Mutating a minibinder against a DUF2171 domain-containing protein

The starting design was a helical minibinder of 75 residues, and it had no reliably predicted position on its target, a DUF2171 domain-containing protein from Sphingomonadales. All structures and binding outcomes here were estimated by computation, and none was measured.

Target sequence (possibly one domain of the protein): MADKHWEKVSGEDDDWDHAIAARLEGATVLVGLTHREAAGERREQFFGTVMEVDPAEGITLRLEGRRRGEIVRLPPQLDAFEPAGPGIYELKDADDRVIDPDFTASWTLSRPN

Starting binder: SLSKEEKKQLYKINRFVRKRIKEEGDVEDPEFQKELVKEIREFMKENGIDSEELFLRALYYLAFMGGMPIPKEFQ

Modelled complex:
């Protein structure tokens, strides 16, 4: 992850929004990643609870479900986080599910030029 | 943020999307995705829902159900 270029899928602004940062504290986030690799694209989905929101270090997520206990750090791009639509999210690629997450976020990851 | 009524409407739309996927859909098939997007529009029209924001939020739900974002030409 650290040696990959993170390209957000949605969102517009790169200004740090303290109101969004506050709403993310303790929230459940559903994350979708698309890995661009030489052989094609690989998808990864996971969800977890936001443990820390930091403008320099990013968003620290403690994973839940089948990846319970894992720690993932996401870029400090707050506008990539969108309020999630309600419902049951059945994550085919993760063989997992999450009910009514608070936010979704998506990135496309590729090798740096 | 969405009002209480808009959240109720979105729940109804997302329930429809999930039902369609479970019945006959390969959610990763581009042709199914394209048809489902049209069906979302028709469902919203039939239910008196005229909101581009709710349509876009339903597309995000569909994208996560398929494990990737919906192509931008459908947004």
């Amino acid at each position: 992850m650290a040696d990959k270029h993170w390209e957000k899928v949605s969102g517009e602004d790169d200004d740090w929004d303290h109101a969004i940062a506050a709403r993310l504290e303790g929230a459940t986030v559903l994350v979708g990643l698309t890995h661009r690799e030489a052989a094609g694209e690989r998808r990864e989905q996971f969800f977890g609870t936001v443990m820390e929101v930091d403008p320099a270090e990013g968003i620290t997520l403690r994973l839940e479900g089948r990846r319970r206990g894992e720690i993932v750090r996401l870029p400090p791009q707050l506008d990539a986080f969108e309020p999630a639509g309600p419902g049951i999210y059945e994550l085919k690629d993760a063989d997992d599910r999450v009910i009514d997450p608070d936010f979704t976020a998506s990135w496309t990851l590729s090798r740096p030029n | 943020s969405l009002s209480k009524e808009e959240k109720k409407q979105l729940y109804k739309i997302n329930r429809f999307v999930r039902k369609r996927i479970k019945e006959e859909g390969d959610v990763e098939d581009p042709e199914f995705q394209k048809e489902l997007v049209k069906e979302i529009r028709e469902f919203m029209k039939e239910n008196g829902i005229d909101s581009e924001e709710l349509f876009l939020r339903a597309l995000y739900y569909l994208a996560f159900m398929g494990g990737m974002p919906i192509p931008k030409e459908f947004q």

Each step mutated the binder and was compared with the baseline, the best design up to that point.

Step 1 introduced p.Tyr61Glu in helix 3, and in its presence predicted binding appeared diminished. An aromatic ring had given way to a negative charge, but neither version docked convincingly, so no contact could explain the drop. The baseline stayed.

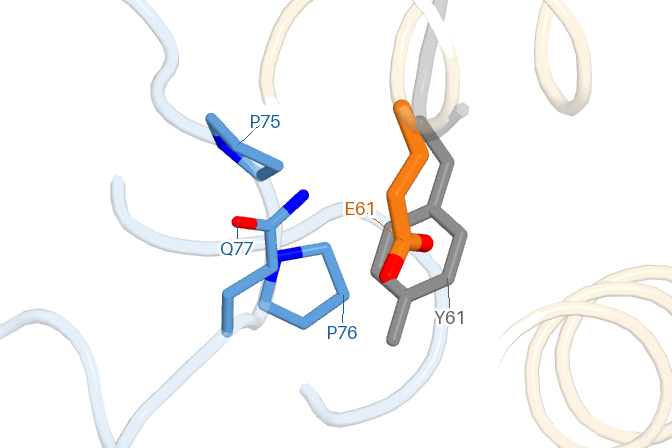
Binder p.Tyr61Glu near target Pro75, Pro76 and Gln77, with the old binder overlaid on the new pose (old side chain gray, new orange, target blue). In every panel, a dashed line is a polar contact in that particular model; a bond that most other predictions lack is treated as absent in the text.

In step 2 the binder acquired p.Met68Ile, in the loop after helix 3, and the complex was predicted to be less stable. Isoleucine is branched and stiffer than methionine, though with placement still uncertain the cause was unknown. The mutation was dropped.

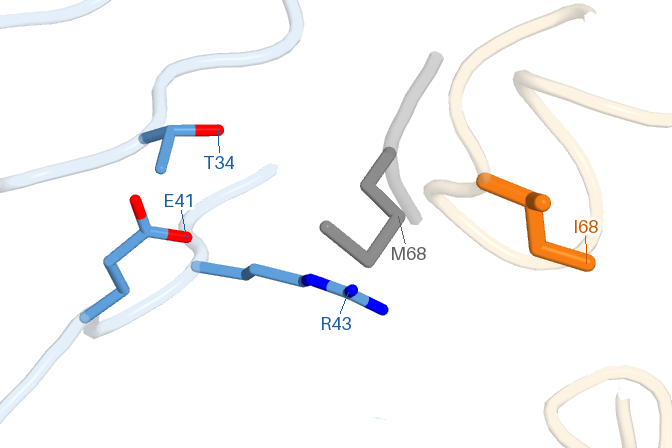
Binder p.Met68Ile with target Thr34, Glu41 and Arg43.

Step 3 paired p.Glu28Ala, in a loop, with p.Phe64Leu, in helix 3, which made modelled binding weaker. One removed a charge and the other a ring. No dependable pose emerged, neither could be blamed alone, and both were discarded.

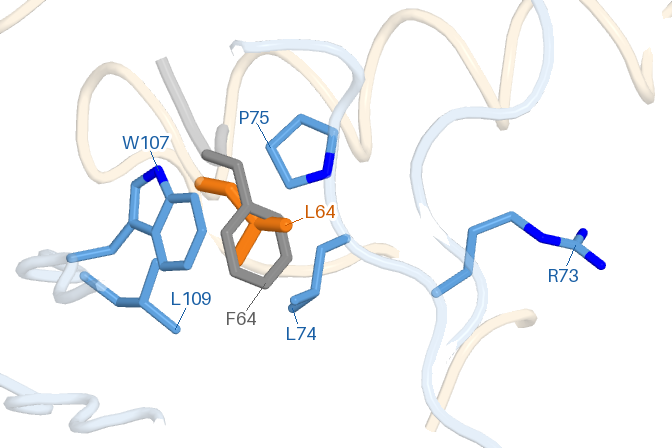
Binder p.Phe64Leu near target Arg73, Leu74, Pro75, Trp107 and Leu109, with the old binder overlaid on the new pose.

When p.Glu28Gln was made in step 4, the binder was expected to bind about equally well. The mutation removed the charge while preserving size, and docking remained unresolved. Glu28 was retained.

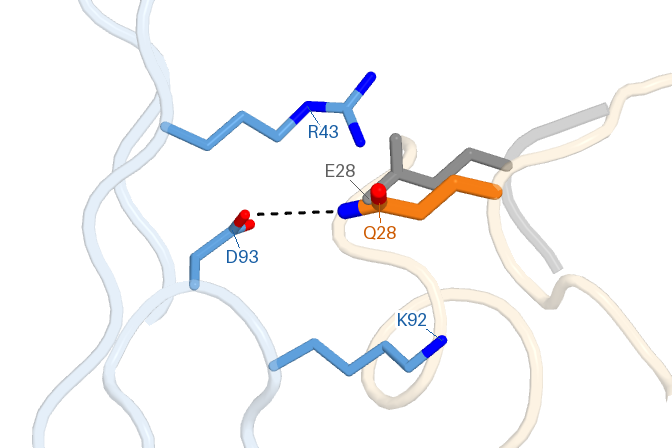
Binder p.Glu28Gln with target Arg43, Lys92 and Asp93.

In the presence of p.Pro69Gln, step 5, computed binding appeared reduced. Losing proline may have loosened the loop after helix 3, but there was no trustworthy interface to inspect. The starting design remained the baseline.

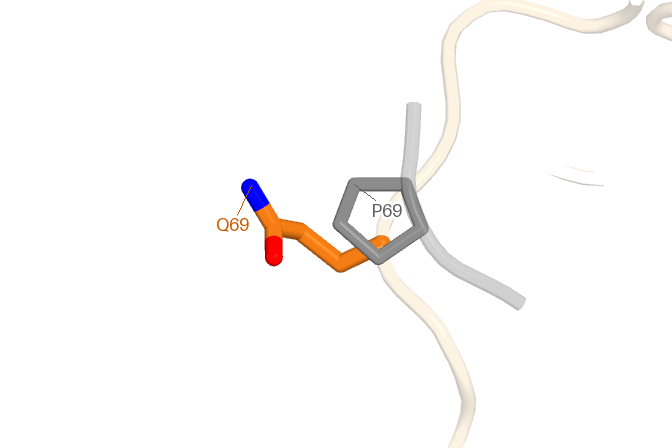
Binder p.Pro69Gln, with the old binder overlaid on the new pose and no target residue near enough to draw.

In step 6 the binder acquired p.Arg57Leu and p.Gly66Val, both in helix 3, and the complex was predicted to be far more stable. A defined pose now appeared. Leu57 only grazed target Pro83, and Val66 made no lasting contact, so direct contacts hardly explained so large a gain. Replacing a long, charged side chain with a hydrophobic one may have let the helix settle against the target, but this step could not separate the mutations. Both entered the baseline.

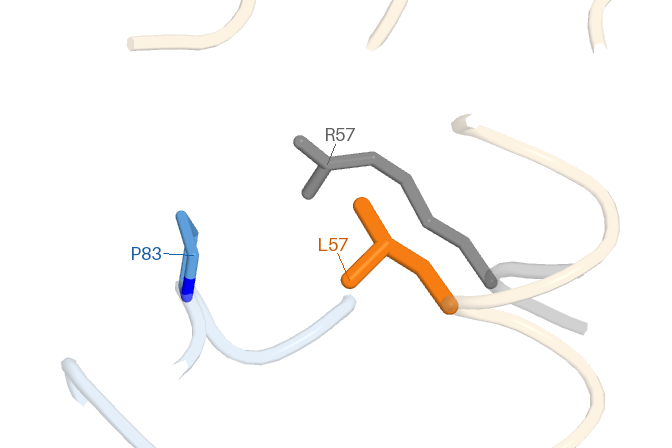
Binder p.Arg57Leu with target Pro83.

In step 7, p.Tyr60Met in helix 3 made predicted binding stronger. Tyr60 had rested against target Ser10 and Glu82, whereas Met60 just brushed Glu82 and Thr104. Since contact became lighter, the benefit may have come from a slimmer, more flexible side chain leaving the helix room to seat itself. Met60 was carried forward.

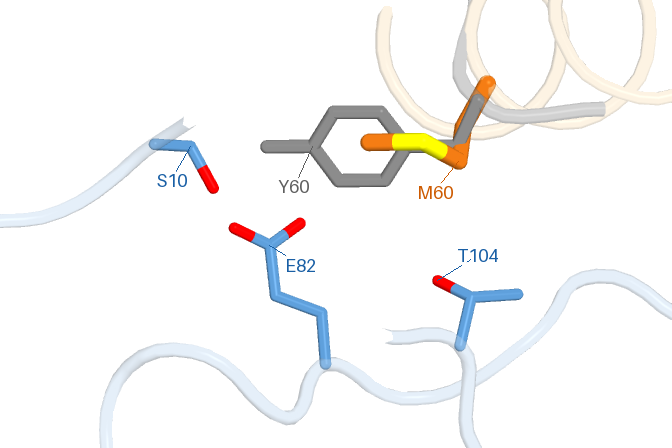
Binder p.Tyr60Met with target Ser10, Glu82 and Thr104.

When p.Met65Arg was made in helix 3 at step 8, the binder was expected to bind far worse. Met65 had lain against Tyr89 and Glu90 on a target strand. Arginine still met Tyr89 and formed a salt bridge with Glu90, but the pose shifted and binder Tyr61 lost its packing against target Ile88. The ion pair apparently could not compensate for disturbing a nonpolar fit. Met65 stayed.

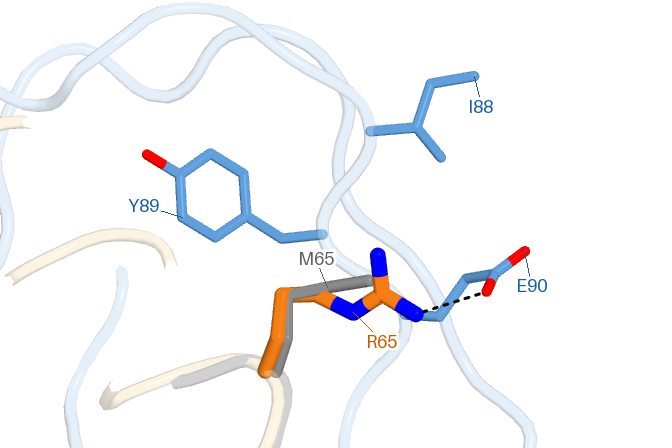
Binder p.Met65Arg with target Ile88, Tyr89 and Glu90.

In the presence of p.Met60Gln, step 9, modelled binding appeared greatly diminished. Methionine's light touch on target Glu82 and Thr104 gave way to a complex with no reliable pose. Glutamine is similar in length but ends in a polar amide, and both tyrosine and methionine had supported docking, so the position probably needed hydrophobic character. The baseline kept Met60.

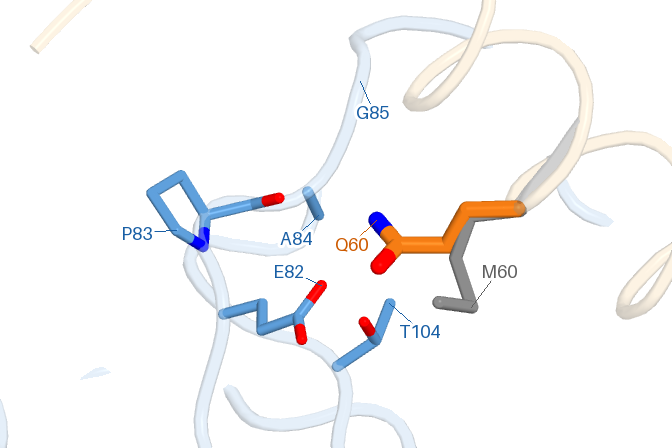
Binder p.Met60Gln, overlaid on the earlier pose, with target Glu82, Pro83, Ala84, Gly85 and Thr104.

In step 10 the binder acquired p.Tyr11Glu in helix 1, and the computed complex was much less stable. Tyr11 had packed against Pro86 in a target loop, a natural pairing of an aromatic face with a proline ring. Glutamate held no contact, and the packing of binder Tyr61 on target Ile88 also disappeared. The ring likely helped anchor helix 1, and Tyr11 was kept.

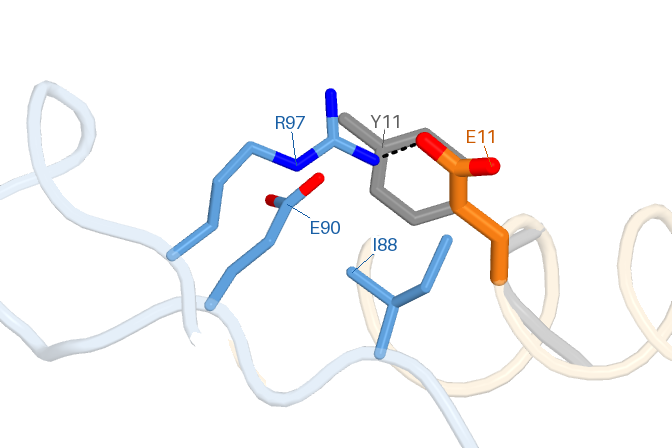
Binder p.Tyr11Glu near target Ile88, Glu90 and Arg97, with the old binder overlaid on the new pose.

Step 11 tried p.Glu28Gln again, now on the docked baseline, where it made predicted binding far weaker. Glu28 had shown no persistent target contact, yet the variant could no longer be placed with confidence. The contacts did not explain this, although attraction to nearby target Lys92 may have mattered. The neutral result in step 4 had evidently been a poor guide to a docked design. Glu28 stayed.

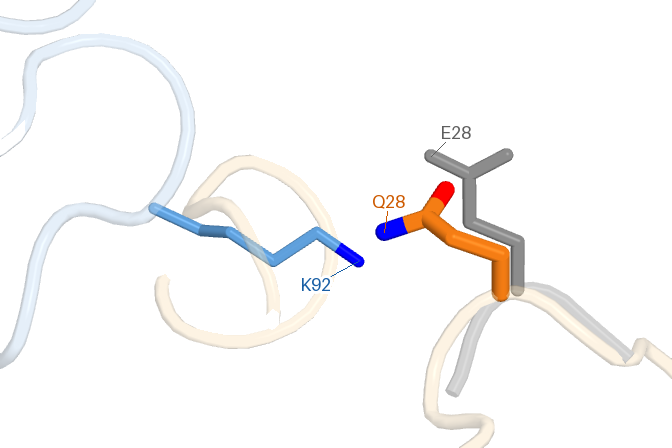
Binder p.Glu28Gln, overlaid on the earlier pose, with target Lys92.

When p.Leu56His was made in helix 3 at step 12, the binder was expected to bind better. Leu56 had not engaged the target, while histidine packed against target Glu82 and hydrogen-bonded to it. A ring that can donate a hydrogen bond suits a carboxylate, which plausibly explained the gain. Binder Tyr61 lost its packing on target Ile88 here too, so that loss alone was unlikely to explain steps 8 and 10. His56 joined the baseline.

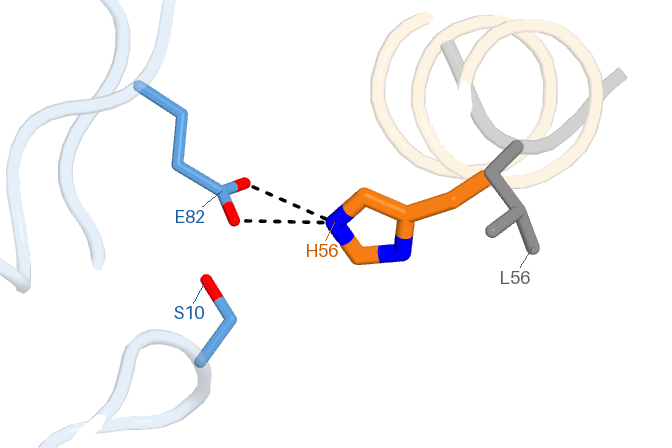
Binder p.Leu56His with target Ser10 and Glu82.

In the presence of the reversion p.Val66Gly, step 13, predicted binding appeared essentially unaffected. Neither residue held on to the target. Elsewhere, binder His56 gained a hydrogen bond to target Ser10, Met60 packed on that same serine, and Met68 reached target Gly32, while the backbone of binder Gly67 lost its hydrogen bond to target Arg43. Valine thus seemed dispensable in this background, suggesting that Leu57 had been the more important part of step 6. The baseline retained Val66.

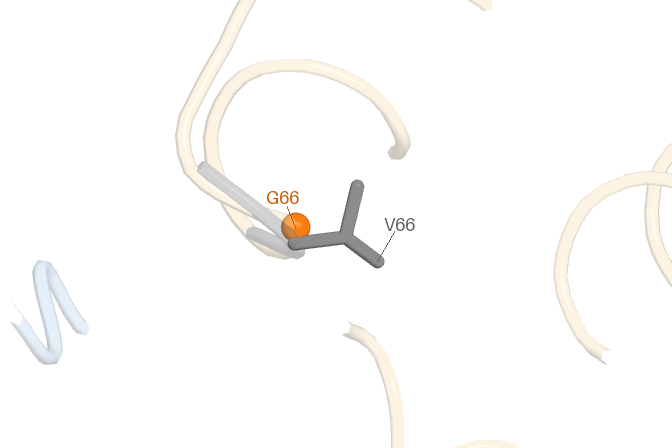
Binder p.Val66Gly, with no target residue near enough to draw.

In step 14 the binder acquired p.Glu31Asp in helix 2 together with p.Met68Ile, and the complex was predicted to be less stable. Neither acid at position 31 engaged the target, and isoleucine packed on target Arg43 as methionine had. The contacts did not reveal a cause, and the pair was set aside.

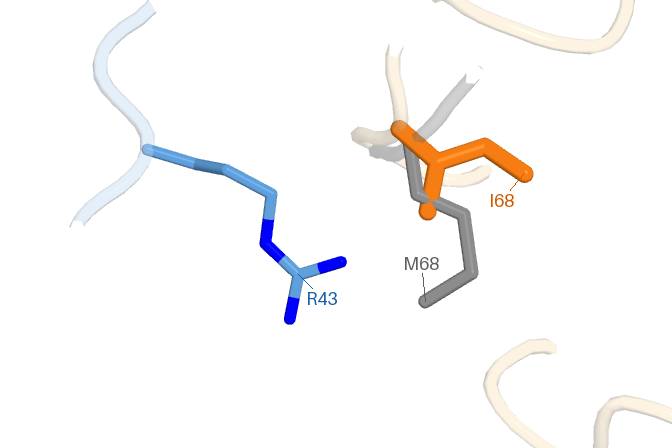
Binder p.Met68Ile, from the pair with p.Glu31Asp, beside target Arg43.

In step 15, p.Met68Ile alone made modelled binding weaker. Packing on target Arg43 persisted, and binder Lys22 even gained a salt bridge with target Glu90. Flexible, unbranched methionine may have followed the long arginine side chain more closely than isoleucine could. This mutation by itself could therefore have accounted for step 14. Met68 stayed.

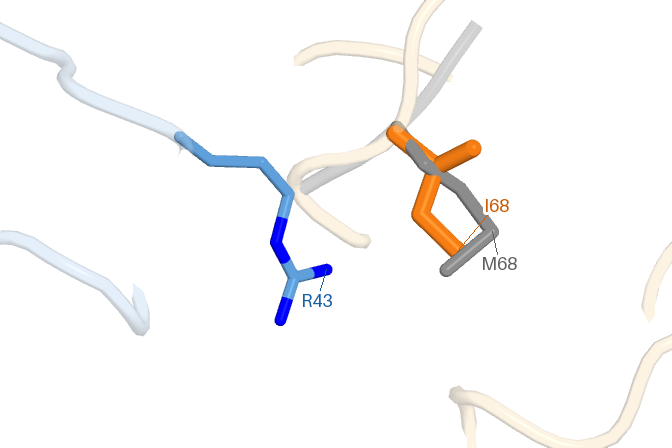
Binder p.Met68Ile with target Arg43.

When the loop mutation p.Glu24Asn was made with p.Met68Ile in step 16, the binder was expected to bind worse. Position 24 had no sustained target contact before or after, and Ile68 again lay against target Arg43. The result resembled that of isoleucine alone and gave no sign that asparagine compensated. Neither mutation was kept.

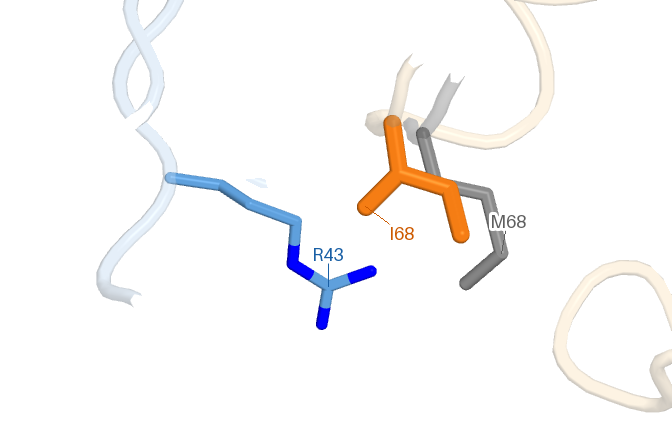
Binder p.Met68Ile, from the pair with p.Glu24Asn, beside target Arg43.

The best design overall was the baseline from step 12, carrying p.Leu56His, p.Arg57Leu, p.Tyr60Met and p.Gly66Val. It had a confidently modelled interface and was predicted to bind far better than the starting design.

Final binder: SLSKEEKKQLYKINRFVRKRIKEEGDVEDPEFQKELVKEIREFMKENGIDSEELFHLALMYLAFMVGMPIPKEFQ

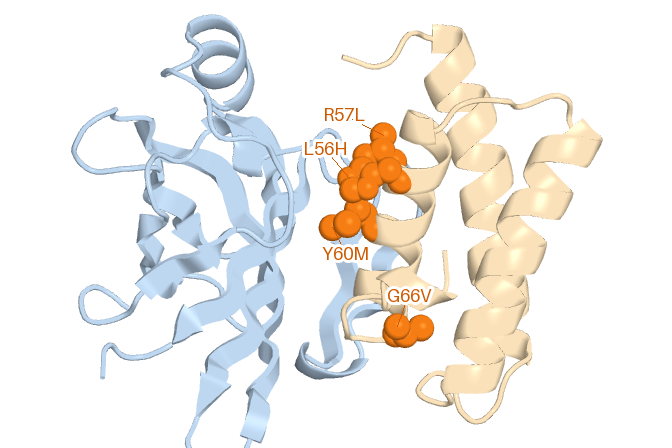
The final complex, with the target pale blue, the binder pale orange and side chains that differ from the start as orange spheres.

In that model, helix 3 lay across the target's strands. Binder Phe64 packed on target Leu30, Val31, Gly32, Tyr89 and Thr104, and its backbone hydrogen-bonded to Gln45. Binder Tyr61 packed on target Tyr89 and hydrogen-bonded to the Ile88 backbone, with Met65 against Tyr89 and Glu90. From helix 1, Leu10 covered target Gly85 and Pro86, Tyr11 met Pro86, and Asn14 hydrogen-bonded to that proline's backbone. Binder Arg18 packed on target Ile88 and paired with Glu90, though it sat near the like charge of Arg97. Binder Glu28 now formed a salt bridge with target Lys92, consistent with its sensitivity in step 11.

For this target, the predictions favored a hydrophobic binder face centred on target Tyr89, with aromatics at binder positions 61 and 64 (neither tested in a docked design) and methionine at 65. They also favored leucine at 57, a slim nonpolar side chain at 60, an aromatic at 11 for target Pro86, and unbranched methionine at 68 for target Arg43. Around that face they favored histidine at 56 for target Glu82 and an acid at 28 for target Lys92, while position 66 accepted valine or glycine. They disfavored charge at 11 or 65, a polar amide at 60, neutralizing 28 and isoleucine at 68, even where the mutation brought a new salt bridge.